Designing a nanobody against a RelE/ParE family toxin

Our target is a RelE/ParE family toxin from a type II toxin-antitoxin system of Gammaproteobacteria, and the site is a mostly helical surface. Here is the target sequence, which may be just one domain of the protein: MATLILHPEAEDDLERIWRLDRWAASRLIALLEEFEGNEGLLDRLSQNFFHREPPGQFDVQYWIEVRDTGRNVFRLKVWDANDQLLPYRVIYAYKPIEDEYHILAIAPREWDYDLEHKLSKRILQAYDEL

We begin with this 125-residue nanobody: QVQLVETGGGLVQTGGSLRLSCKASGRFLFIYDFGWFRQAPGKERDFVAKIESGDGSTTYADSVKGRFTISRDNASNMVYLLMNNLKPEDTAVYYCAAGRPVPTLGSDTLVYEYWGQGTQVTVSS

The two are predicted to dock like this:
Amino acid sequence: MATLILHPEAEDDLERIWRLDRWAASRLIALLEEFEGNEGLLDRLSQNFFHREPPGQFDVQYWIEVRDTGRNVFRLKVWDANDQLLPYRVIYAYKPIEDEYHILAIAPREWDYDLEHKLSKRILQAYDEL
Amino acid sequence: QVQLVETGGGLVQTGGSLRLSCKASGRFLFIYDFGWFRQAPGKERDFVAKIESGDGSTTYADSVKGRFTISRDNASNMVYLLMNNLKPEDTAVYYCAAGRPVPTLGSDTLVYEYWGQGTQVTVSS
Repeated sequence: MATLILHPEAEDDLERIWRLDRWAASRLIALLEEFEGNEGLLDRLSQNFFHREPPGQFDVQYWIEVRDTGRNVFRLKVWDANDQLLPYRVIYAYKPIEDEYHILAIAPREWDYDLEHKLSKRILQAYDEL
Repeated sequence: QVQLVETGGGLVQTGGSLRLSCKASGRFLFIYDFGWFRQAPGKERDFVAKIESGDGSTTYADSVKGRFTISRDNASNMVYLLMNNLKPEDTAVYYCAAGRPVPTLGSDTLVYEYWGQGTQVTVSS
């Protein structure tokens, strides 16, 4: 049975976002809750694809540079109900044997997957401790 | 999803004090407003106090202003109601509740979705 696991640092990211951008954080939380409640929906998070079906639009992509190091990490773009792209990315790992999705970070788009950034180092350390 | 457990009720004399505690557990607790309500036998459930998510703004029923203080410790996920200068009319079962605004077109409506089982407070003369 597929499960979604929220890393404590990702929960901290969401709380930080809540204080600055309550509606974006609320949308992201609602989507994560939908994933937890629906195994078929959760399965889409391992499919590198732009999904347009309810509960909303989201785009699943590999984080290519990180996969070259043997890490199964994805990035998620999410649209709101007004078809506006949220300025955050959900970064997660998929563990296929355990069938586990680990939410590692909620990153601002300005981070732009920069491997030299402290957040990237945080994400990779969290992955390596799984 | 959110579970609430109240403790700290009991018997106290008029003029006394009690502190009620509510342990919240669950995910994303930072998005929730927490409230205390009370219900005396044969009466409707009454609002007592609320503490909002975000800035921690507090709201009190007129009957308890200046006597009761709601507070929240985010590190332990505890919500407290400090009750001072208690009166016999404060006798009731006290409930902790959690809710978040329900977004709608045009307004947010606070709905308390989760409730504790209650703790009895009895104020004797």

Numbering runs sequentially along each chain, without an antibody scheme. Every structure and binding effect here is a computational prediction, with no laboratory measurement behind it.

At the outset, the binder's CDR1 loop lays Phe28, Phe30 and Ile31 across a hydrophobic stretch formed by the target's Leu6, Leu14, Trp18 and Ile29, while binder Arg27 pairs with target Glu36. In CDR3, Arg100 and Asp108 form salt bridges with target Glu33 and Arg22, respectively, and Pro103 rests against target Trp23. Each variant is built on the best design so far, the current lead, and compared with it.

We start with G54V and P101G, whose predicted effect on binding is favorable. In CDR2, Gly54 only grazes target Trp18 and Arg19, whereas valine lies against target Arg22. In CDR3, Pro101 has no lasting contact, and glycine just brushes target Trp18. Added packing or a freer loop could be responsible. Both edits go forward.

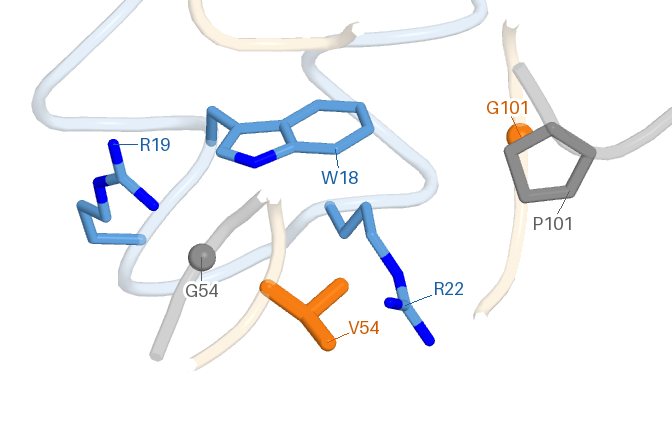
G54V and P101G near target Trp18, Arg19 and Arg22, with old side chains gray, new ones orange and target residues blue. In every panel, a dashed line is a polar contact in that particular model; the text goes by what most predictions agree on, which may be fewer bonds.

V111D leaves the modelled hold on the target tighter. Neither residue at this CDR3 position keeps contact with the target, so the effect is probably indirect. Elsewhere, binder Phe30 gains a backbone hydrogen bond to target Trp18, and binder Ser53 and Ile31 settle against target Trp18 and Ile29, respectively. Binder Phe28 loses its backbone bond to target Glu11. Asp111 joins the current lead.

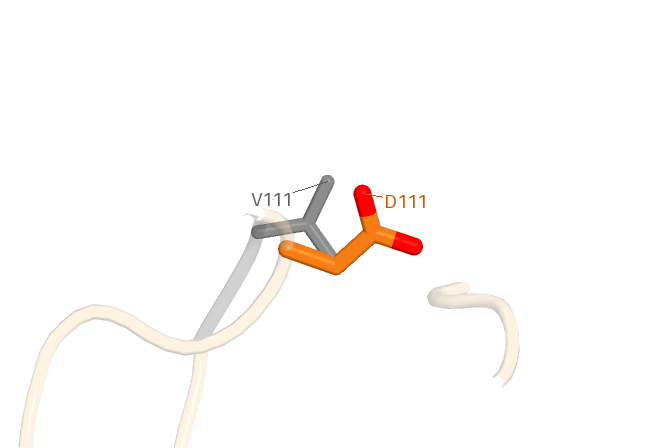
V111D, with the old binder laid onto the new pose and no target residue near enough to draw.

With R27F and V102R, predicted binding suffers badly. In the current lead, Arg27 pairs with target Glu36, and Val102 nestles among target Trp18, Arg22, Trp23 and Ser26. The variant yields no reliable pose. Phenylalanine cannot make that salt bridge, and arginine would bring bulk and positive charge beside target Arg22, so either edit could be at fault.

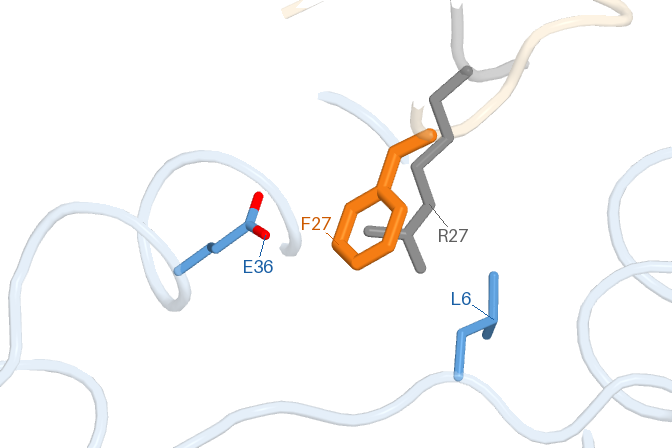
R27F beside target Leu6 and Glu36.

The G101D and P103R variant is one to drop, as it is expected to bind worse. Gly101, whose backbone by now hydrogen-bonds to target Arg22, gives way to an aspartate that forms a salt bridge there. Arg103 loses proline's contact with target Trp23, and binder Ile31 and Val102 come off target Ile29 and Trp18. Apparently the new charge pair does not repay the lost packing.

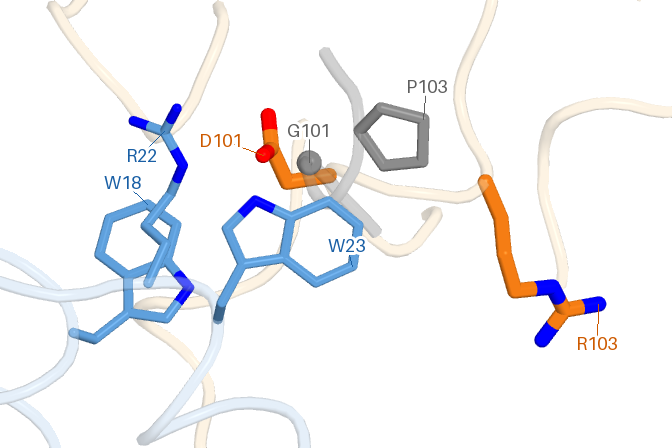
G101D and P103R with target Trp18, Arg22 and Trp23.

Relative to the current lead, T104K is predicted to disfavor complex formation. Thr104 in CDR3 hydrogen-bonds to target Arg22, but lysine finds no stable partner, and binder Val102 and Pro103 lose touch with target Ser26 and Trp23. A long, positive side chain is plausibly a poor neighbor for that arginine.

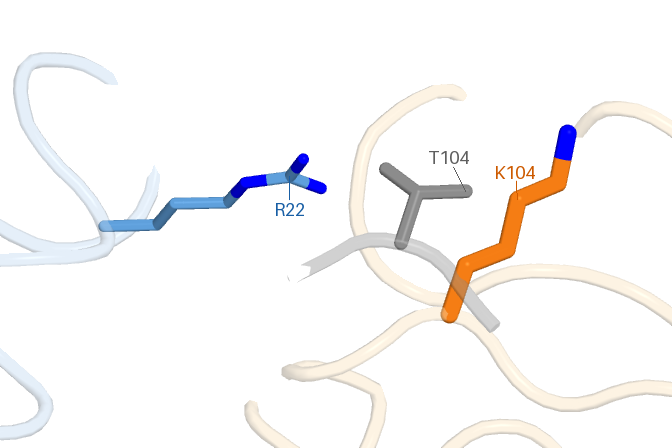
T104K beside target Arg22.

The computed effect of I31Y with R100L is detrimental. Tyr31 keeps isoleucine's contacts with target Trp18 and Ile29, reaches target Leu14 and Glu15, and hydrogen-bonds to the latter's backbone. Leu100 trades the salt bridge to target Glu33 for packing against target Ser26 and Ile29 and a backbone bond to that serine. But the pose shifts, and binder Phe30 leaves target Leu14 and Ile29. The new contacts may be displacing more valuable ones.

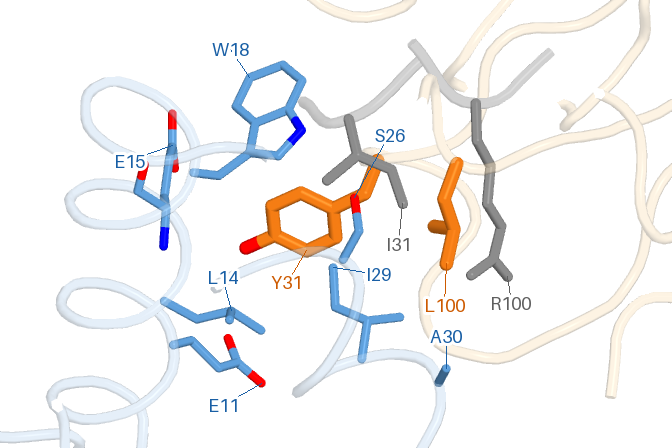
I31Y and R100L with target residues including Leu14, Glu15, Trp18, Ser26 and Ile29.

G101Q and V102A leave the predicted hold looser. Gln101 lacks glycine's backbone bond to target Arg22, and Ala102 keeps none of valine's packing around target Trp18 and Trp23. Binder Pro103 also slips off target Trp23. Alanine may be too small for this space, though we cannot separate the two edits.

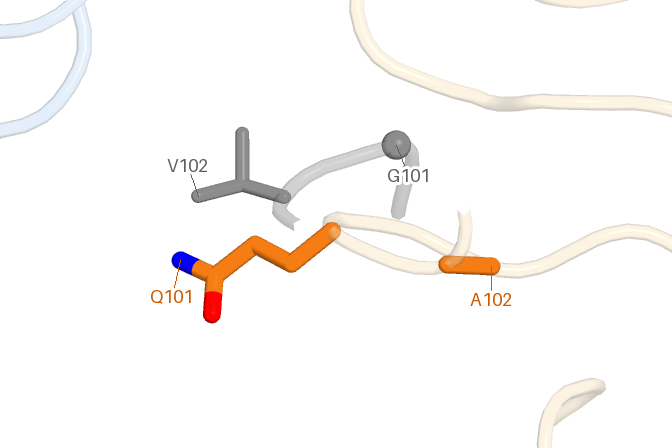
G101Q and V102A, with the old binder laid onto the new pose and no target residue in drawing range.

When we make V54S and G101D, modelled binding suffers. Ser54 only skims target Arg22, where valine sits firmly. Asp101 again replaces a backbone bond to that arginine with a salt bridge, and again binder Ile31 and Val102 lose target Ile29 and Trp18. The repetition suggests that the aspartate unsettles its neighbors, although it is not tested alone.

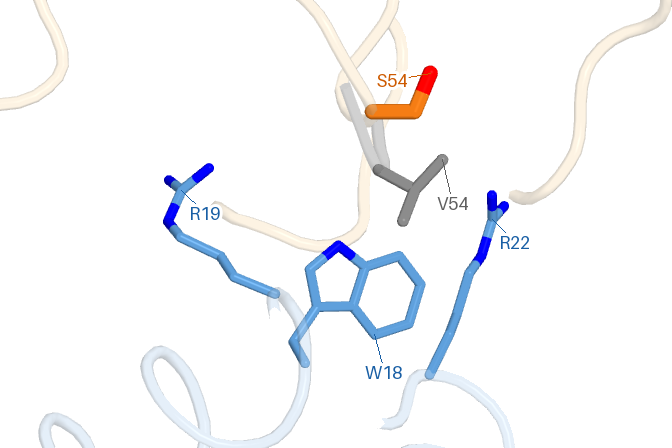
V54S near target Trp18, Arg19 and Arg22.

The I31W and T104W variant is dropped, with far worse binding predicted. Ile31 ordinarily lies against target Trp18 and Ile29, and Thr104 bonds to target Arg22. With two tryptophans, no trustworthy pose emerges. Crowding is a reasonable guess, but we have no contacts to confirm it.

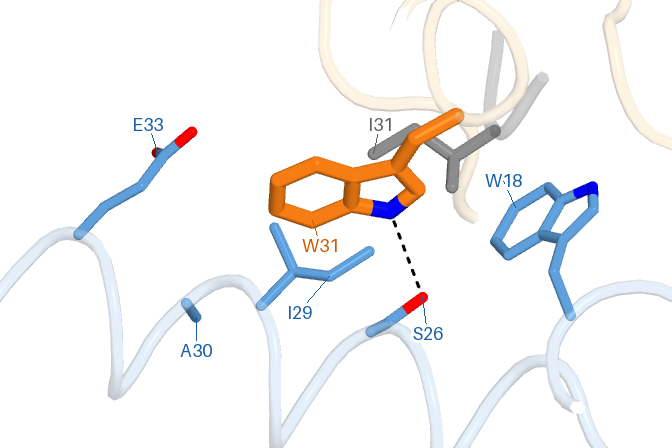
I31W with target Trp18, Ser26, Ile29, Ala30 and Glu33.

Compared with the current lead, F30K and V54F seem to strongly disfavor the modelled complex. Phe30 spans target Leu14, Glu15, Trp18 and Ile29, while Val54 leans on target Arg22, and the edited binder cannot be placed with confidence. Putting a charge where an aromatic ring covers a largely hydrophobic patch is probably costly, and the bulkier Phe54 may contribute.

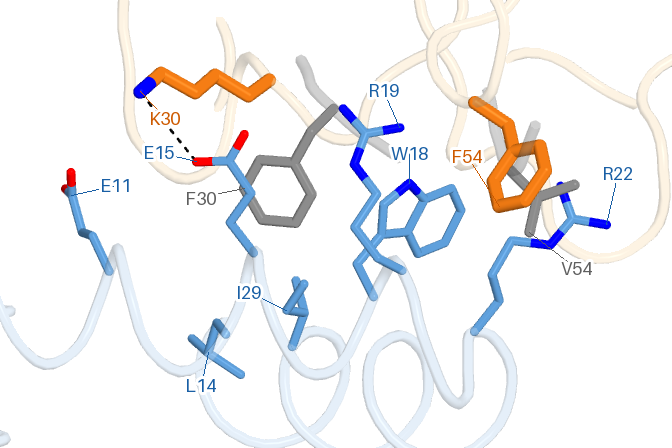
F30K and V54F with target residues including Leu14, Glu15, Trp18, Arg22 and Ile29.

The predicted effect of I31S with T104P is about neutral. Ser31 keeps target Trp18 but gives up Ile29, and Pro104 rests against target Arg22 in place of threonine's hydrogen bond. Binder Ser53 gains a hydrogen bond to target Trp18, and binder Arg100 moves against that ring, perhaps offsetting the losses. The current lead stays.

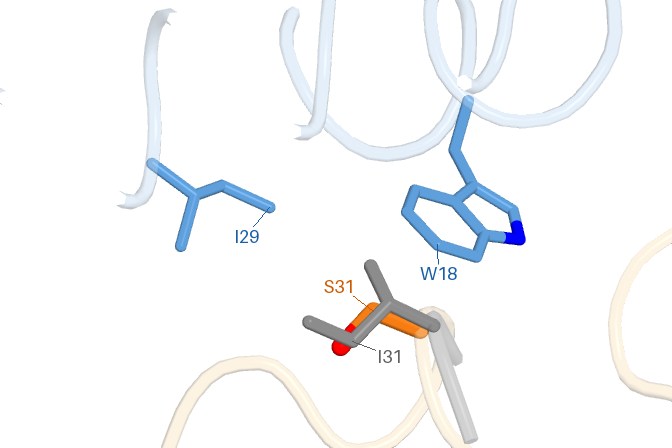
I31S beside target Trp18 and Ile29.

P103W leaves the computed hold on the target looser. Proline sits against target Trp23, whereas tryptophan makes no lasting contact, and binder Gly101 and Thr104 both lose their hydrogen bonds to target Arg22. The compact, rigid proline may be shaping this part of CDR3.

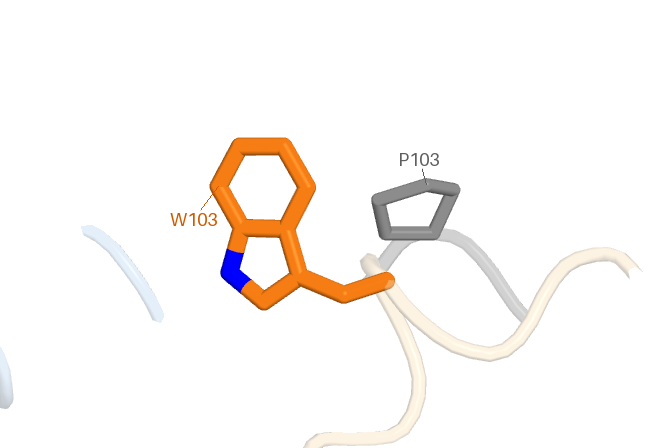
P103W, with the old binder laid onto the new pose and no target residue close enough to show.

As for F28R with T104W, predicted binding suffers greatly. Arg28 forms salt bridges with target Glu11 and Glu36 but abandons phenylalanine's contacts with target Leu6, Leu14 and Ile29. Trp104 loses the bond to target Arg22, and binder Ser53 and Val102 come away from target Trp18. Once more, added charge pairs seem a poor exchange for packing, though either edit could drive the loss.

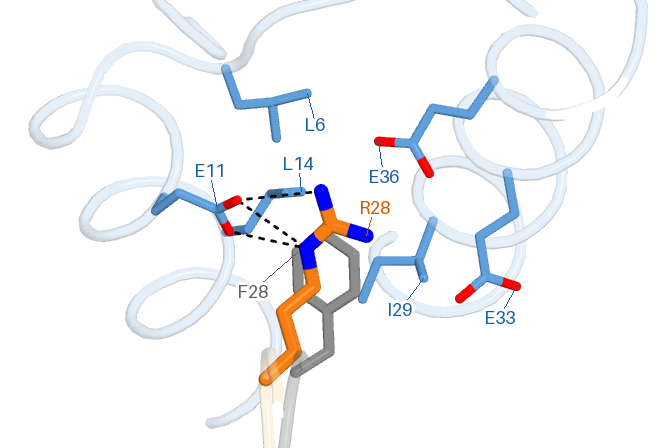
F28R among target Leu6, Glu11, Leu14, Ile29, Glu33 and Glu36.

The F28Y and I31S variant is a keeper, expected to bind better. Tyr28 retains the ring's contacts with target Leu6, Leu14 and Ile29, extends to target Leu32, Glu33 and Glu36, and hydrogen-bonds to Glu36. Ser31 again releases target Ile29 as binder Ser53 and Arg100 gain contacts with target Trp18, while binder Phe30 loses its backbone bond there. Tyrosine plausibly suits a hydrophobic patch with an acidic rim, but neither edit is isolated. Both go forward.

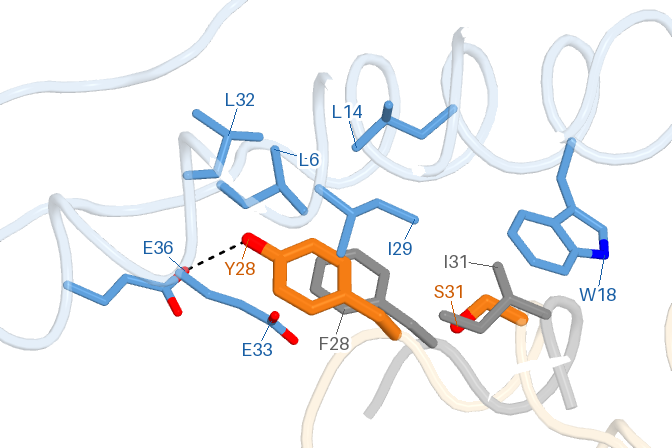
F28Y and I31S with target Leu6, Leu14, Trp18, Ile29, Leu32, Glu33 and Glu36.

Against this new lead, V102L and P103Y are predicted to disfavor complex formation. Leu102 keeps valine's contacts with target Arg22, Trp23 and Ser26 but misses Trp18. Tyr103, like proline, meets target Trp23. Binder Arg27 gains a bond to the backbone of target Leu4, while binder Thr104 loses its bond to target Arg22. The larger side chains may spoil the loop's fit.

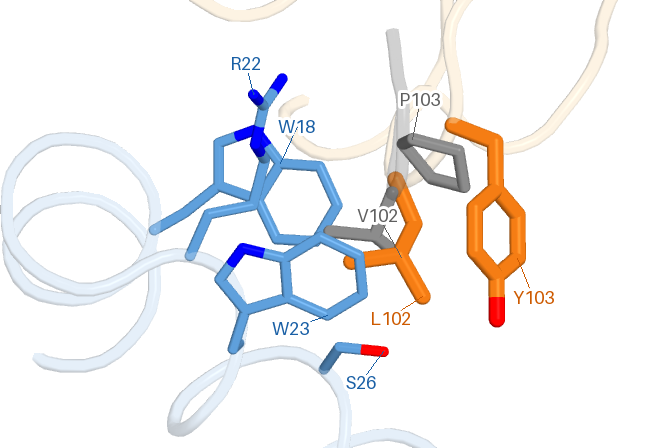
V102L and P103Y with target Trp18, Arg22, Trp23 and Ser26.

The modelled effect of L110S is roughly neutral. Neither leucine nor serine at this CDR3 position holds on to the target, which fits that result, and the current lead stays.

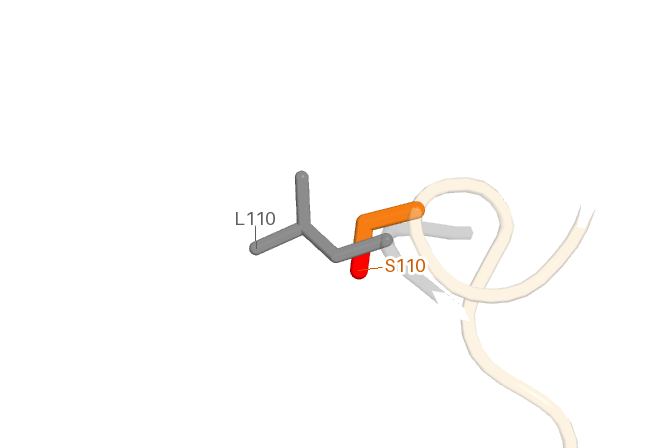
L110S, with no target residue near enough to draw.

The best design overall therefore carries F28Y, I31S, G54V, P101G and V111D. It is predicted to bind far better than the starting nanobody, with moderate confidence in the modelled interface. Its sequence is: QVQLVETGGGLVQTGGSLRLSCKASGRYLFSYDFGWFRQAPGKERDFVAKIESVDGSTTYADSVKGRFTISRDNASNMVYLLMNNLKPEDTAVYYCAAGRGVPTLGSDTLDYEYWGQGTQVTVSS

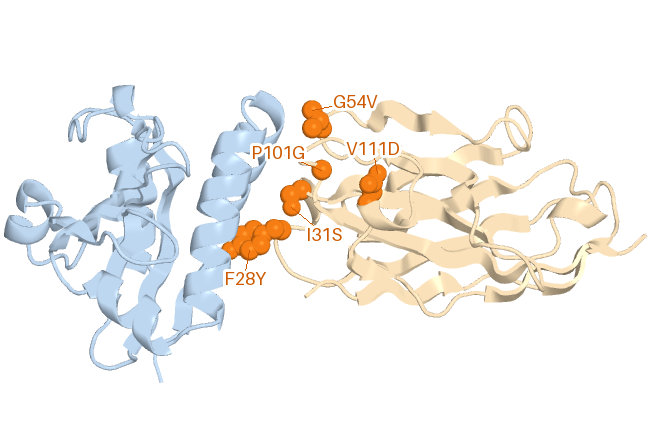
The final complex, with the target pale blue, the binder pale orange and side chains that differ from the start as orange spheres.

So what does this target want? In CDR1, the predictions favor aromatic rings over its hydrophobic stretch: Tyr28, which also reaches target Glu36, and Phe30, between target Leu14, Trp18 and Ile29. Serine suffices at binder position 31. Binder Arg27 and Arg100 complement target Glu36 and Glu33, while Ser53 and Val54 in CDR2 meet target Trp18 and Arg22. Around target Arg22 and Trp23, the favored CDR3 is compact, with Gly101, Val102, Pro103 and a small residue such as threonine at 104. Binder Asp111 helps without a direct contact.

The predictions argue against lysine at binder position 104 and tryptophan at 103. Less directly, since those edits come in pairs, they also discourage charges in place of the CDR1 rings, large aromatics at 31 or 104, removing either interface arginine, and replacing Gly101 or Val102. Above all, they favor preserving close packing over trading it for another salt bridge.